Client: A phenylalanine on a loop stands out at this site, touching three residues of my 70-residue minibinder. The target is a DsbA family protein from Pseudomonadota.

Target sequence: MGPEDAPVTIVEFFDPACEACRAFYPTLKEIMAEYPEEVNVVVRYTPFHGEGSELAILILEAARLQNIFVPVKEALLNNQDEWASHGAPDTRKILEIAADAGLNMEEALTQIKSPSIVGILNQDKADVQTVGVRQTPTFFVNGKPLAEFGAKQLIAQVRAAVEQSRETSK

Starting binder: MTALDAYEVVHRQVFGFLPGRYALSEADFEALFEEWLAPYDEDPETLVVTHEQFERFLRLVYDANARLRR

Here is the predicted structure of the unmutated complex.
């Protein structure tokens, strides 16, 4: 989310099945709206809720290929209670929600089996272990972890990074 | 994360992001926050909560909203 050449990058270790990730999404959108040219958000997938998390992630990467990543992400988060039940994810509902958001499901079912998309999931899972991420969401701002978990800390570190980037680009 | 920070995150979601998606009133939300806060007997501006405690607040809000939608 946001411009690829933004001087400030938020990395979010993200699970679409995670309630806290859903709760933080509006905060991220407000940050993006405050700094539309200077901040982007990069997602690193962290499937902590089993096969429901993994399928939703694969579907999100298919949505990226179809240029509707944000609409599908918002649909999955907004309807999270319908598909991300604890212990019993509803994988059919994941597909239905994505299709209602505009995803071409025939293409998506092929795309989610592709080595490139499966490779993205597997690489992010390996990186989660390497970095030692234990909860979602976990945030890094320009490669630095938050001093503490919270929206106030996230906003403060992003603002500081934006101010620093403005000084160095002068 | 303070308890107040948690309040503001969830309030923004429930009332600011998708108006009409949630059935909770402001009064309902305040009552849920007070219910969650009650065991701690501390100022929400200074009370630091864990990620697990934050998730319990989210569950409380979402369960209450689900009951209202029925």
């Amino acid at each position: 989310m946001g411009p690829e050449d933004a001087p400030v990058t938020i990395v979010e270790f993200f699970d679409p099945a995670c309630e806290a990730c859903r709760a933080f999404y509006p905060t991220l959108k407000e940050i993006m709206a405050e700094y539309p040219e200077e901040v982007n958000v990069v997602v690193r997938y962290t499937p902590f809720h089993g096969e429901g998390s993994e399928l939703a992630i694969l579907i999100l990467e298919a949505a990226r290929l179809q240029n509707i990543f944000v609409p599908v992400k918002e649909a999955l988060l907004n309807n999270q209670d319908e598909w991300a039940s604890h212990g019993a994810p509803d994988t059919r509902k994941i597909l239905e929600i994505a299709a209602d958001a505009g995803l071409n499901m025939e293409e998506a079912l092929t795309q989610i089996k592709s080595p490139s998309i499966v490779g993205i999931l597997n690489q992010d899972k390996a990186d989660v272990q390497t970095v030692g991420v234990r909860q979602t969401p976990t945030f890094f701002v320009n490669g630095k972890p938050l001093a503490e978990f919270g929206a106030k800390q996230l906003i403060a570190q992003v603002r500081a990074a934006v101010e620093q980037s403005r000084e160095t680009s002068k | 994360m303070t308890a107040l920070d948690a309040y503001e995150v969830v309030h923004r979601q429930v009332f600011g992001f998708l108006p009409g998606r949630y059935a909770l009133s402001e009064a309902d939300f305040e009552a849920l926050f007070e219910e969650w806060l009650a065991p701690y007997d501390e100022d929400p501006e200074t009370l630091v909560v864990t990620h697990e405690q934050f998730e319990r607040f989210l569950r409380l809000v979402y369960d209450a909203n689900a009951r209202l939608r029925r």

Consultant: That is target Phe149, met by binder Met1, His51 and Phe54. The binder's first and third helices also lie against a helical stretch of the target that includes Glu19, Ala20, Ala23 and Phe24. All the structures and binding changes here are computed predictions, not laboratory measurements. Each mutant is compared with the baseline, the best design up to that point.

Client: Does binder Tyr62 to Asn make a weaker or stronger partner for the target?

Consultant: Stronger, the prediction suggests. In the third helix, Tyr62 rests against target Glu19, whereas Asn hydrogen-bonds to it, so a small amide may suit that carboxylate better. Elsewhere, binder Asp5 and Glu8 gain salt bridges with target Lys152, though Asp5 loses its hydrogen bonds to the target backbone. Asn62 joins the baseline.

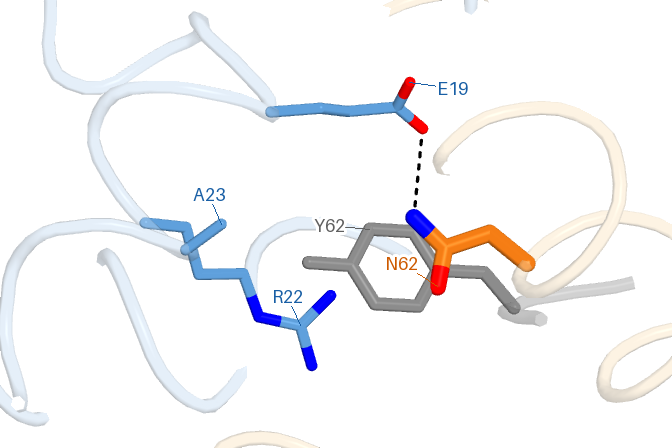
Binder Tyr62 to Asn, with the old side chain gray, the new one orange, and target Glu19, Arg22 and Ala23 blue. Here and below, any dashes link polar atoms that lie close in one sampled model; the description keeps to bonds found in a majority of the models.

Client: Is binding lower or higher after binder Phe54 to Asp?

Consultant: Lower, as modelled. The ring, also on the third helix, nestles among target Ala20, Phe24 and Phe149. With Asp the binder docks differently, placing that residue by target Pro115 and Ser116. The nonpolar patch probably accommodates a charge poorly, and Phe54 stays.

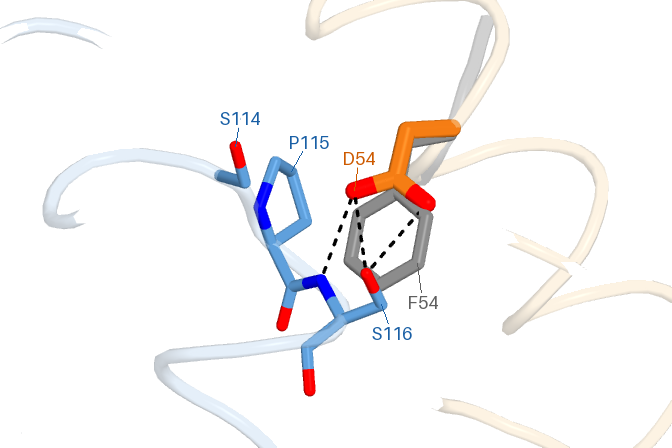
Binder Phe54 to Asp near target Ser114, Pro115 and Ser116, with the old binder laid onto the new pose.

Client: Would binder Met1 to Ile bind any differently from the baseline?

Consultant: Yes, it is predicted to bind more weakly. Both residues touch target Phe149 and Gly150 and make the same backbone hydrogen bond, so the local contacts don't explain it. Farther away, the link from binder Asn62 to target Glu19 loses its hydrogen bond, and binder Asp5 loses its salt bridge. Met1 remains.

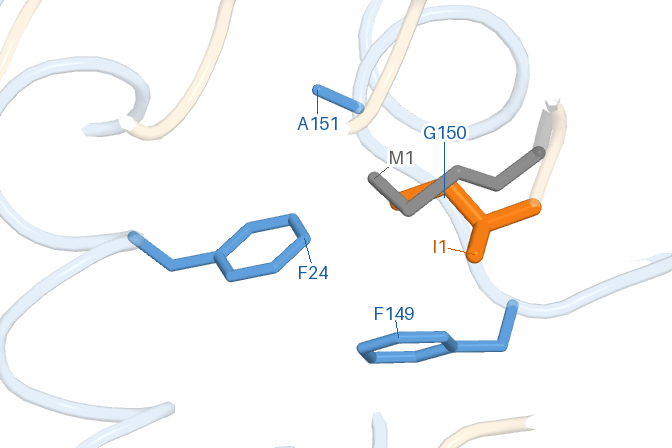
Binder Met1 to Ile beside target Phe24, Phe149, Gly150 and Ala151.

Client: Where does a mutant with binder Val9 to Phe and Leu18 to Arg land?

Consultant: Below the baseline in predicted binding. On the first helix, Phe9 reaches beyond target Ala23 to Phe24 and Ala151. In the following loop, however, Arg18 gives up leucine's contacts with target Arg22 and Asn78 and finds no lasting partner. Repulsion from target Arg22 is plausible, but the two effects can't be separated. Neither substitution is kept.

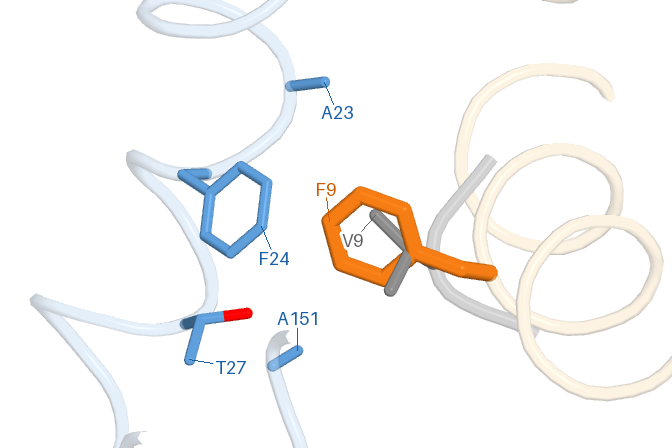
Binder Val9 to Phe with target Ala23, Phe24, Thr27 and Ala151.

Client: Could binder Asp5 to Glu with Val9 to Met boost affinity?

Consultant: Yes, a boost is expected. Glu5, in the first helix, still leans on target Lys152 but trades the salt bridge for a hydrogen bond to target Gln153. Met9 spans target Ala23, Phe24 and Ala151, where valine reaches only Ala23. Extra length may help at either position, and both enter the baseline.

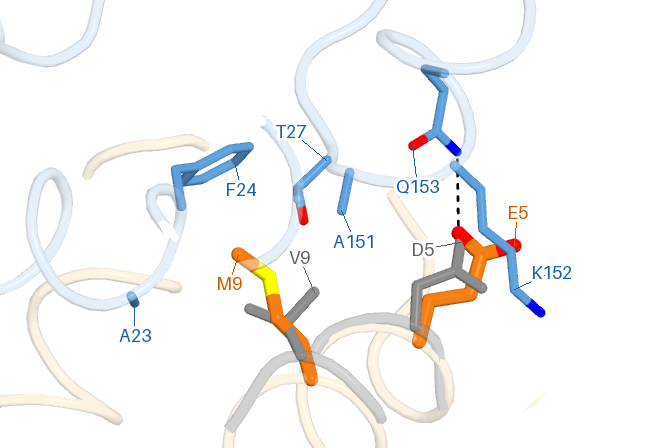
Binder Asp5 to Glu and Val9 to Met with target Ala23, Phe24, Thr27, Ala151, Lys152 and Gln153.

Client: Is the binder a weaker or stronger partner with Glu5 to Val and Val48 to Met?

Consultant: Much weaker, by the prediction. Val5 still touches target Lys152 but cannot hydrogen-bond to target Gln153. Binder loop position 48 only grazes target Glu148 with either side chain. The lost bond is a possible cause, though this pair doesn't isolate it. Both substitutions are dropped.

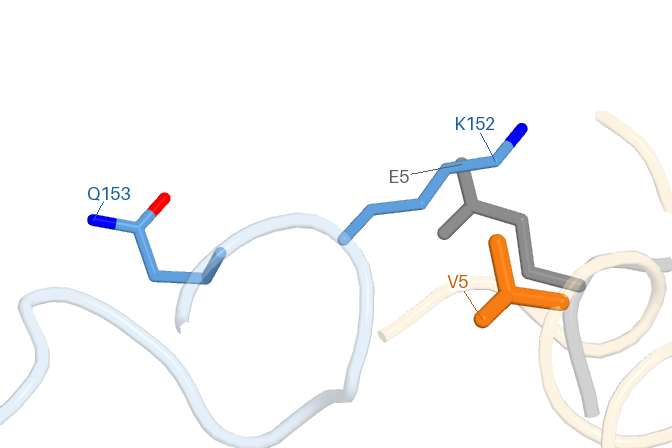
Binder Glu5 to Val beside target Lys152 and Gln153.

Client: Does binding go down or up after binder Gln13 to Glu?

Consultant: Down, as computed. This first-helix residue keeps its contact with target Ala23, and Glu adds a hydrogen bond to that backbone and a salt bridge with target Arg22. Those gains don't account for the result, although partly burying a charge can cost more than pairing it returns. Gln13 stays.

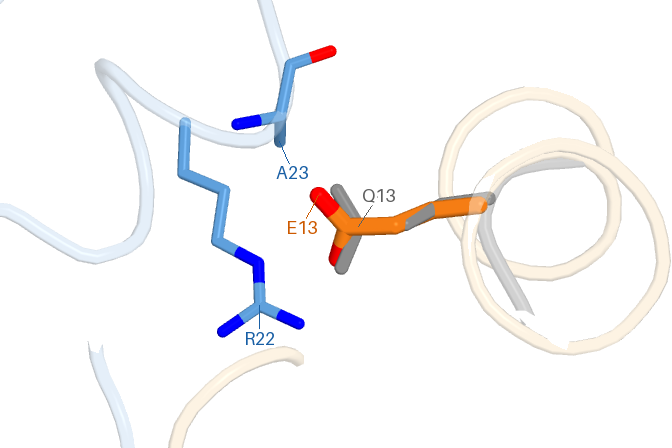
Binder Gln13 to Glu beside target Arg22 and Ala23.

Client: Would binder Arg12 to Glu with His51 to Ala change binding?

Consultant: Yes, predicted binding is far weaker. In the baseline, Arg12 on the first helix pairs with target Glu30. His51 on the third fits against target Gln135, Thr136, Pro137 and Phe149, hydrogen-bonding to the Thr136 backbone. The mutant has no reliable docked arrangement, so its contacts can't be read and either substitution could be responsible. Neither is adopted.

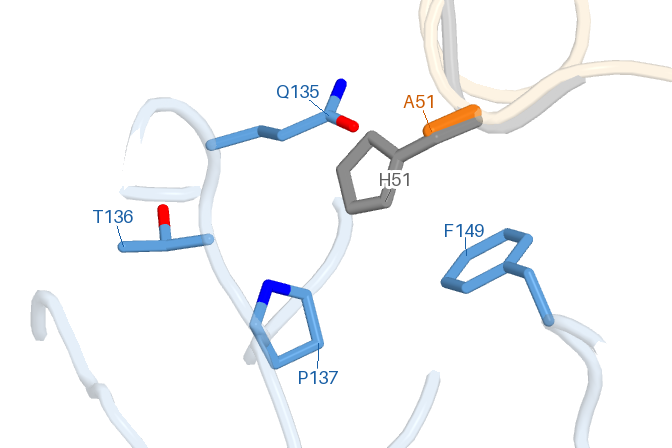
Binder His51 to Ala, laid onto the earlier design's pose, with target Gln135, Thr136, Pro137 and Phe149.

Client: Where does binder Glu5 to Leu fall relative to the baseline?

Consultant: Far below it in modelled binding. Leucine stays against target Lys152, but the hydrogen bond to target Gln153 goes, as does binder Glu8's salt bridge with Lys152. Together with the valine mutant, this suggests that this polar corner wants more than packing. Glu5 is retained.

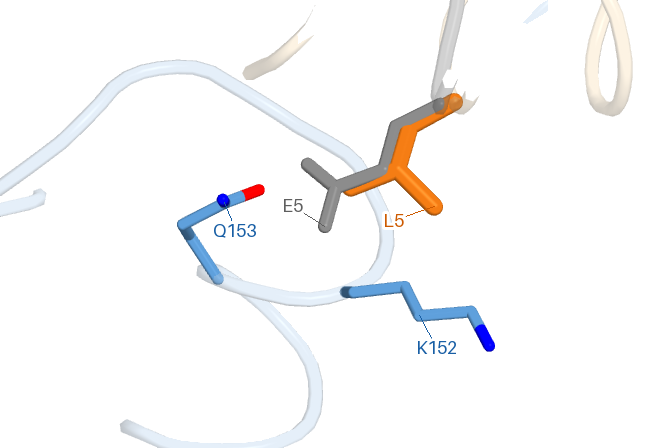
Binder Glu5 to Leu next to target Lys152 and Gln153.

Client: Could binder Phe54 to Leu strengthen binding?

Consultant: No, it is expected to reduce it. Phenylalanine touches target Ala20, Ala23, Phe24 and Phe149, while leucine reaches only Phe149. Being nonpolar is apparently not enough without the ring's breadth to bridge the target's helix and loop. The baseline keeps Phe54.

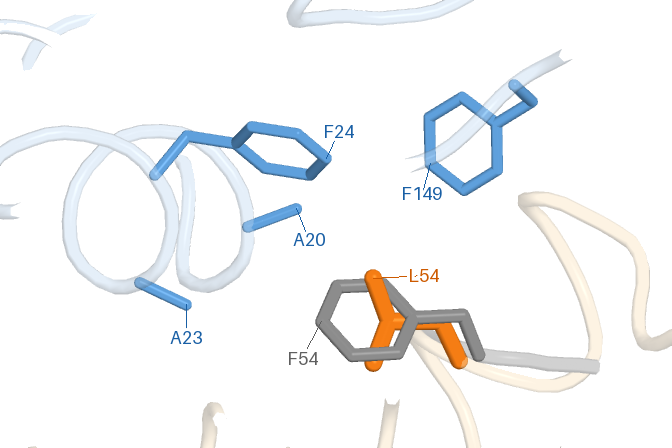
Binder Phe54 to Leu among target Ala20, Ala23, Phe24 and Phe149.

Client: Is the binder Leu58 to Ile mutant a weaker or stronger partner?

Consultant: Much weaker, the prediction says. From the third helix, Leu58 covers target Glu19, Ala20 and Ala23. Isoleucine loses Ala23, and so does neighboring binder Phe54. The two side chains are the same size, so branching nearer the backbone probably spoils the fit. Leu58 stays.

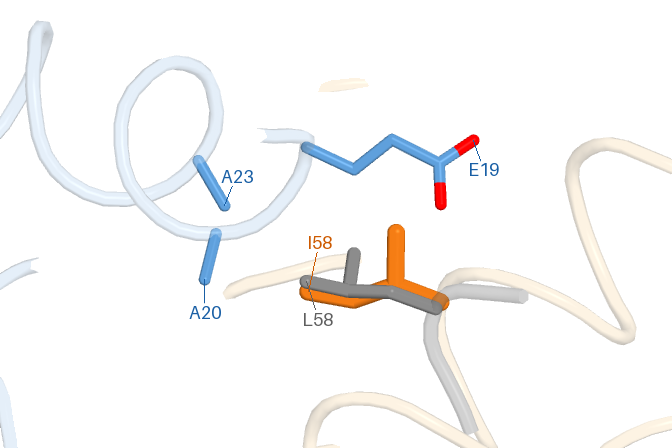
Binder Leu58 to Ile against target Glu19, Ala20 and Ala23.

Client: Is binding lower or higher with binder Met1 to Leu and Arg12 to Leu?

Consultant: Far lower, as modelled. Leu1 holds on to target Phe149 and Gly150 but loses a hydrogen bond to target Glu148, and Leu12 forfeits the salt bridge with target Glu30. Binder Met9 and Phe54 also lose some packing. The blame can't be divided, and neither substitution goes forward.

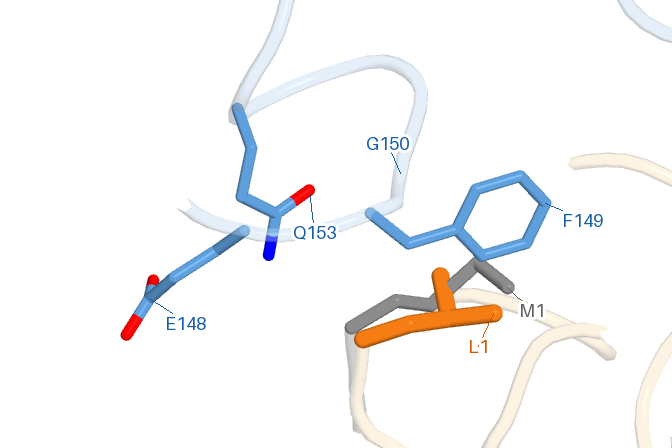
Binder Met1 to Leu with target Glu148, Phe149, Gly150 and Gln153.

Client: Would binder Arg12 to Glu with Gly16 to Thr bind any differently?

Consultant: Yes, more strongly in the prediction. The salt bridge with target Glu30 disappears, and neither new first-helix residue touches the target consistently, nor does the old glycine. The contacts leave the gain unexplained, but both substitutions join the baseline. Since Glu12 is tolerated here, losing binder His51 looks the likelier cause of the earlier collapse, unless Thr16 is compensating.

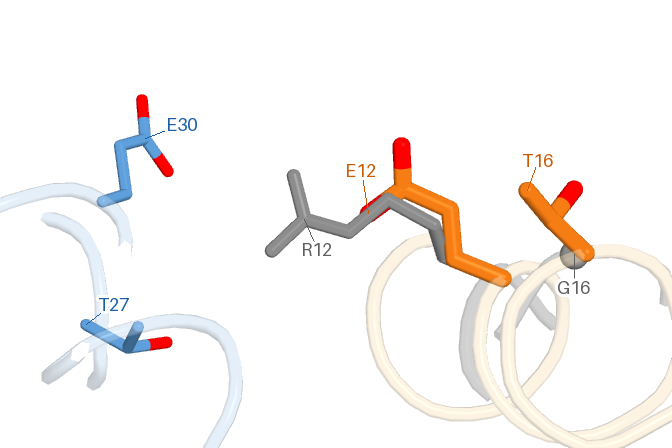
Binder Arg12 to Glu and Gly16 to Thr with target Thr27 and Glu30.

Client: Where does binder Phe54 to Leu with Asn62 to Val land?

Consultant: Far below the baseline in computed binding. Leu54 again keeps only target Phe149, and Val62 merely touches target Glu19 where asparagine hydrogen-bonds. The drop is larger than for Leu54 alone, hinting that this bond matters, although the baselines differ. Both are set aside.

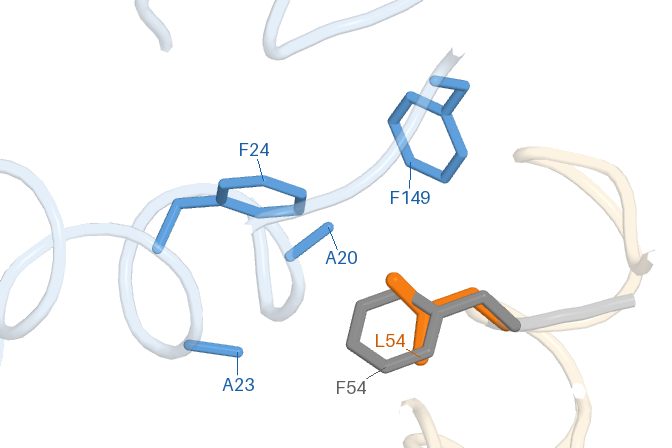
Binder Phe54 to Leu with target Ala20, Ala23, Phe24 and Phe149.

Client: Could binder Met9 to Leu raise affinity?

Consultant: No, binding is expected to stay about level. Leucine keeps target Phe24 and Ala151 but loses Ala23, whose backbone gains a hydrogen bond from binder Gln13. Either nonpolar side chain seems to serve, and Met9 remains.

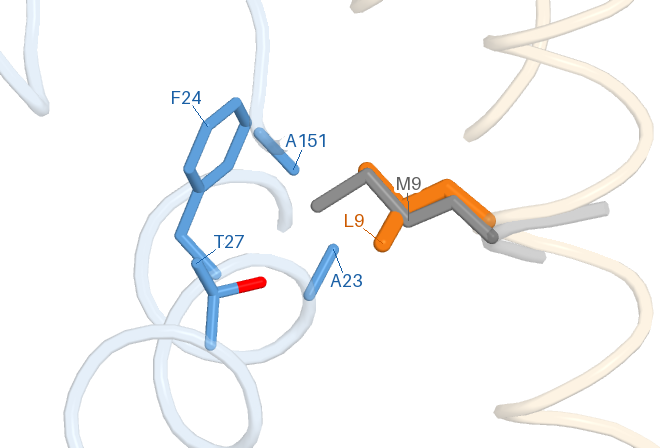
Binder Met9 to Leu among target Ala23, Phe24, Thr27 and Ala151.

Client: Does binder Val48 to Glu give a weaker or stronger partner?

Consultant: Apparently neither, going by the prediction. Neither side chain makes lasting contact with the target from this loop, which may be why the added charge matters little. Val48 stays.

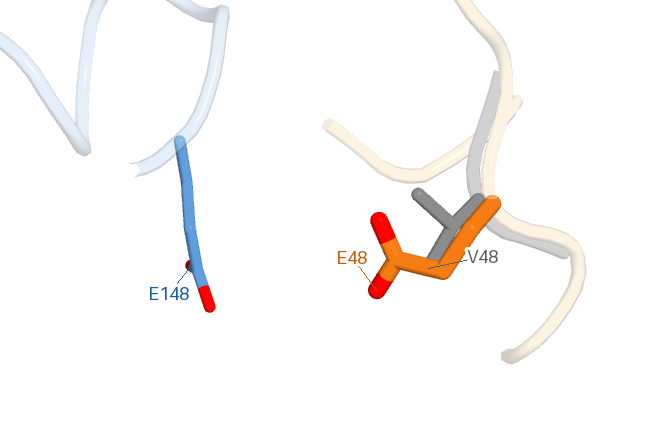
Binder Val48 to Glu with target Glu148.

Client: Which design comes out best overall?

Consultant: The one carrying Asp5 to Glu, Val9 to Met, Arg12 to Glu, Gly16 to Thr and Tyr62 to Asn. It is predicted to bind far better than the starting design, with a confidently modelled interface.

Final binder: MTALEAYEMVHEQVFTFLPGRYALSEADFEALFEEWLAPYDEDPETLVVTHEQFERFLRLVNDANARLRR

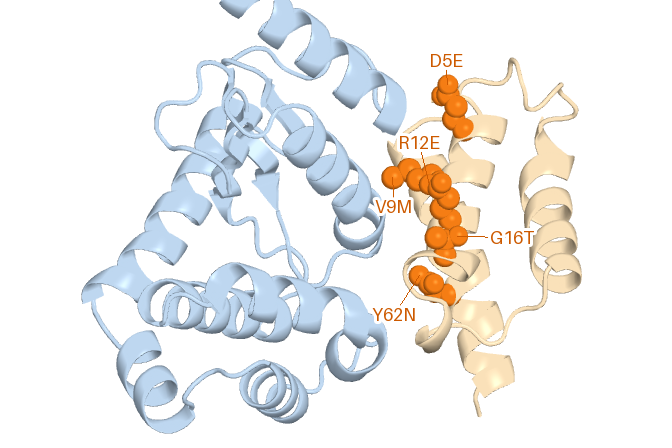
The final complex, with the target pale blue, the binder pale orange and side chains that differ from the start as orange spheres.

Client: So what does this target want from a binder?

Consultant: The predictions favor a closely fitted nonpolar center over target Ala20, Ala23, Phe24 and Phe149. On the binder, that means an aromatic ring at 54, leucine at 58, methionine or leucine at 9, and methionine at 1.

Around it, they favor hydrogen-bonding side chains: binder Glu5 for target Gln153, binder Asn62 for target Glu19, and probably binder His51 for the backbone of target Thr136. In the final model, binder Leu18 also rests on target Arg22 and Asn78, binder Arg21 pairs with target Asp81 and Glu82, and binder Arg59 with target Glu19, though no mutant isolates these contacts.

They disfavor a charge or a smaller side chain at binder position 54, isoleucine at 58 or 1, nonpolar residues at 5, and glutamate at 13, even though it forms a salt bridge.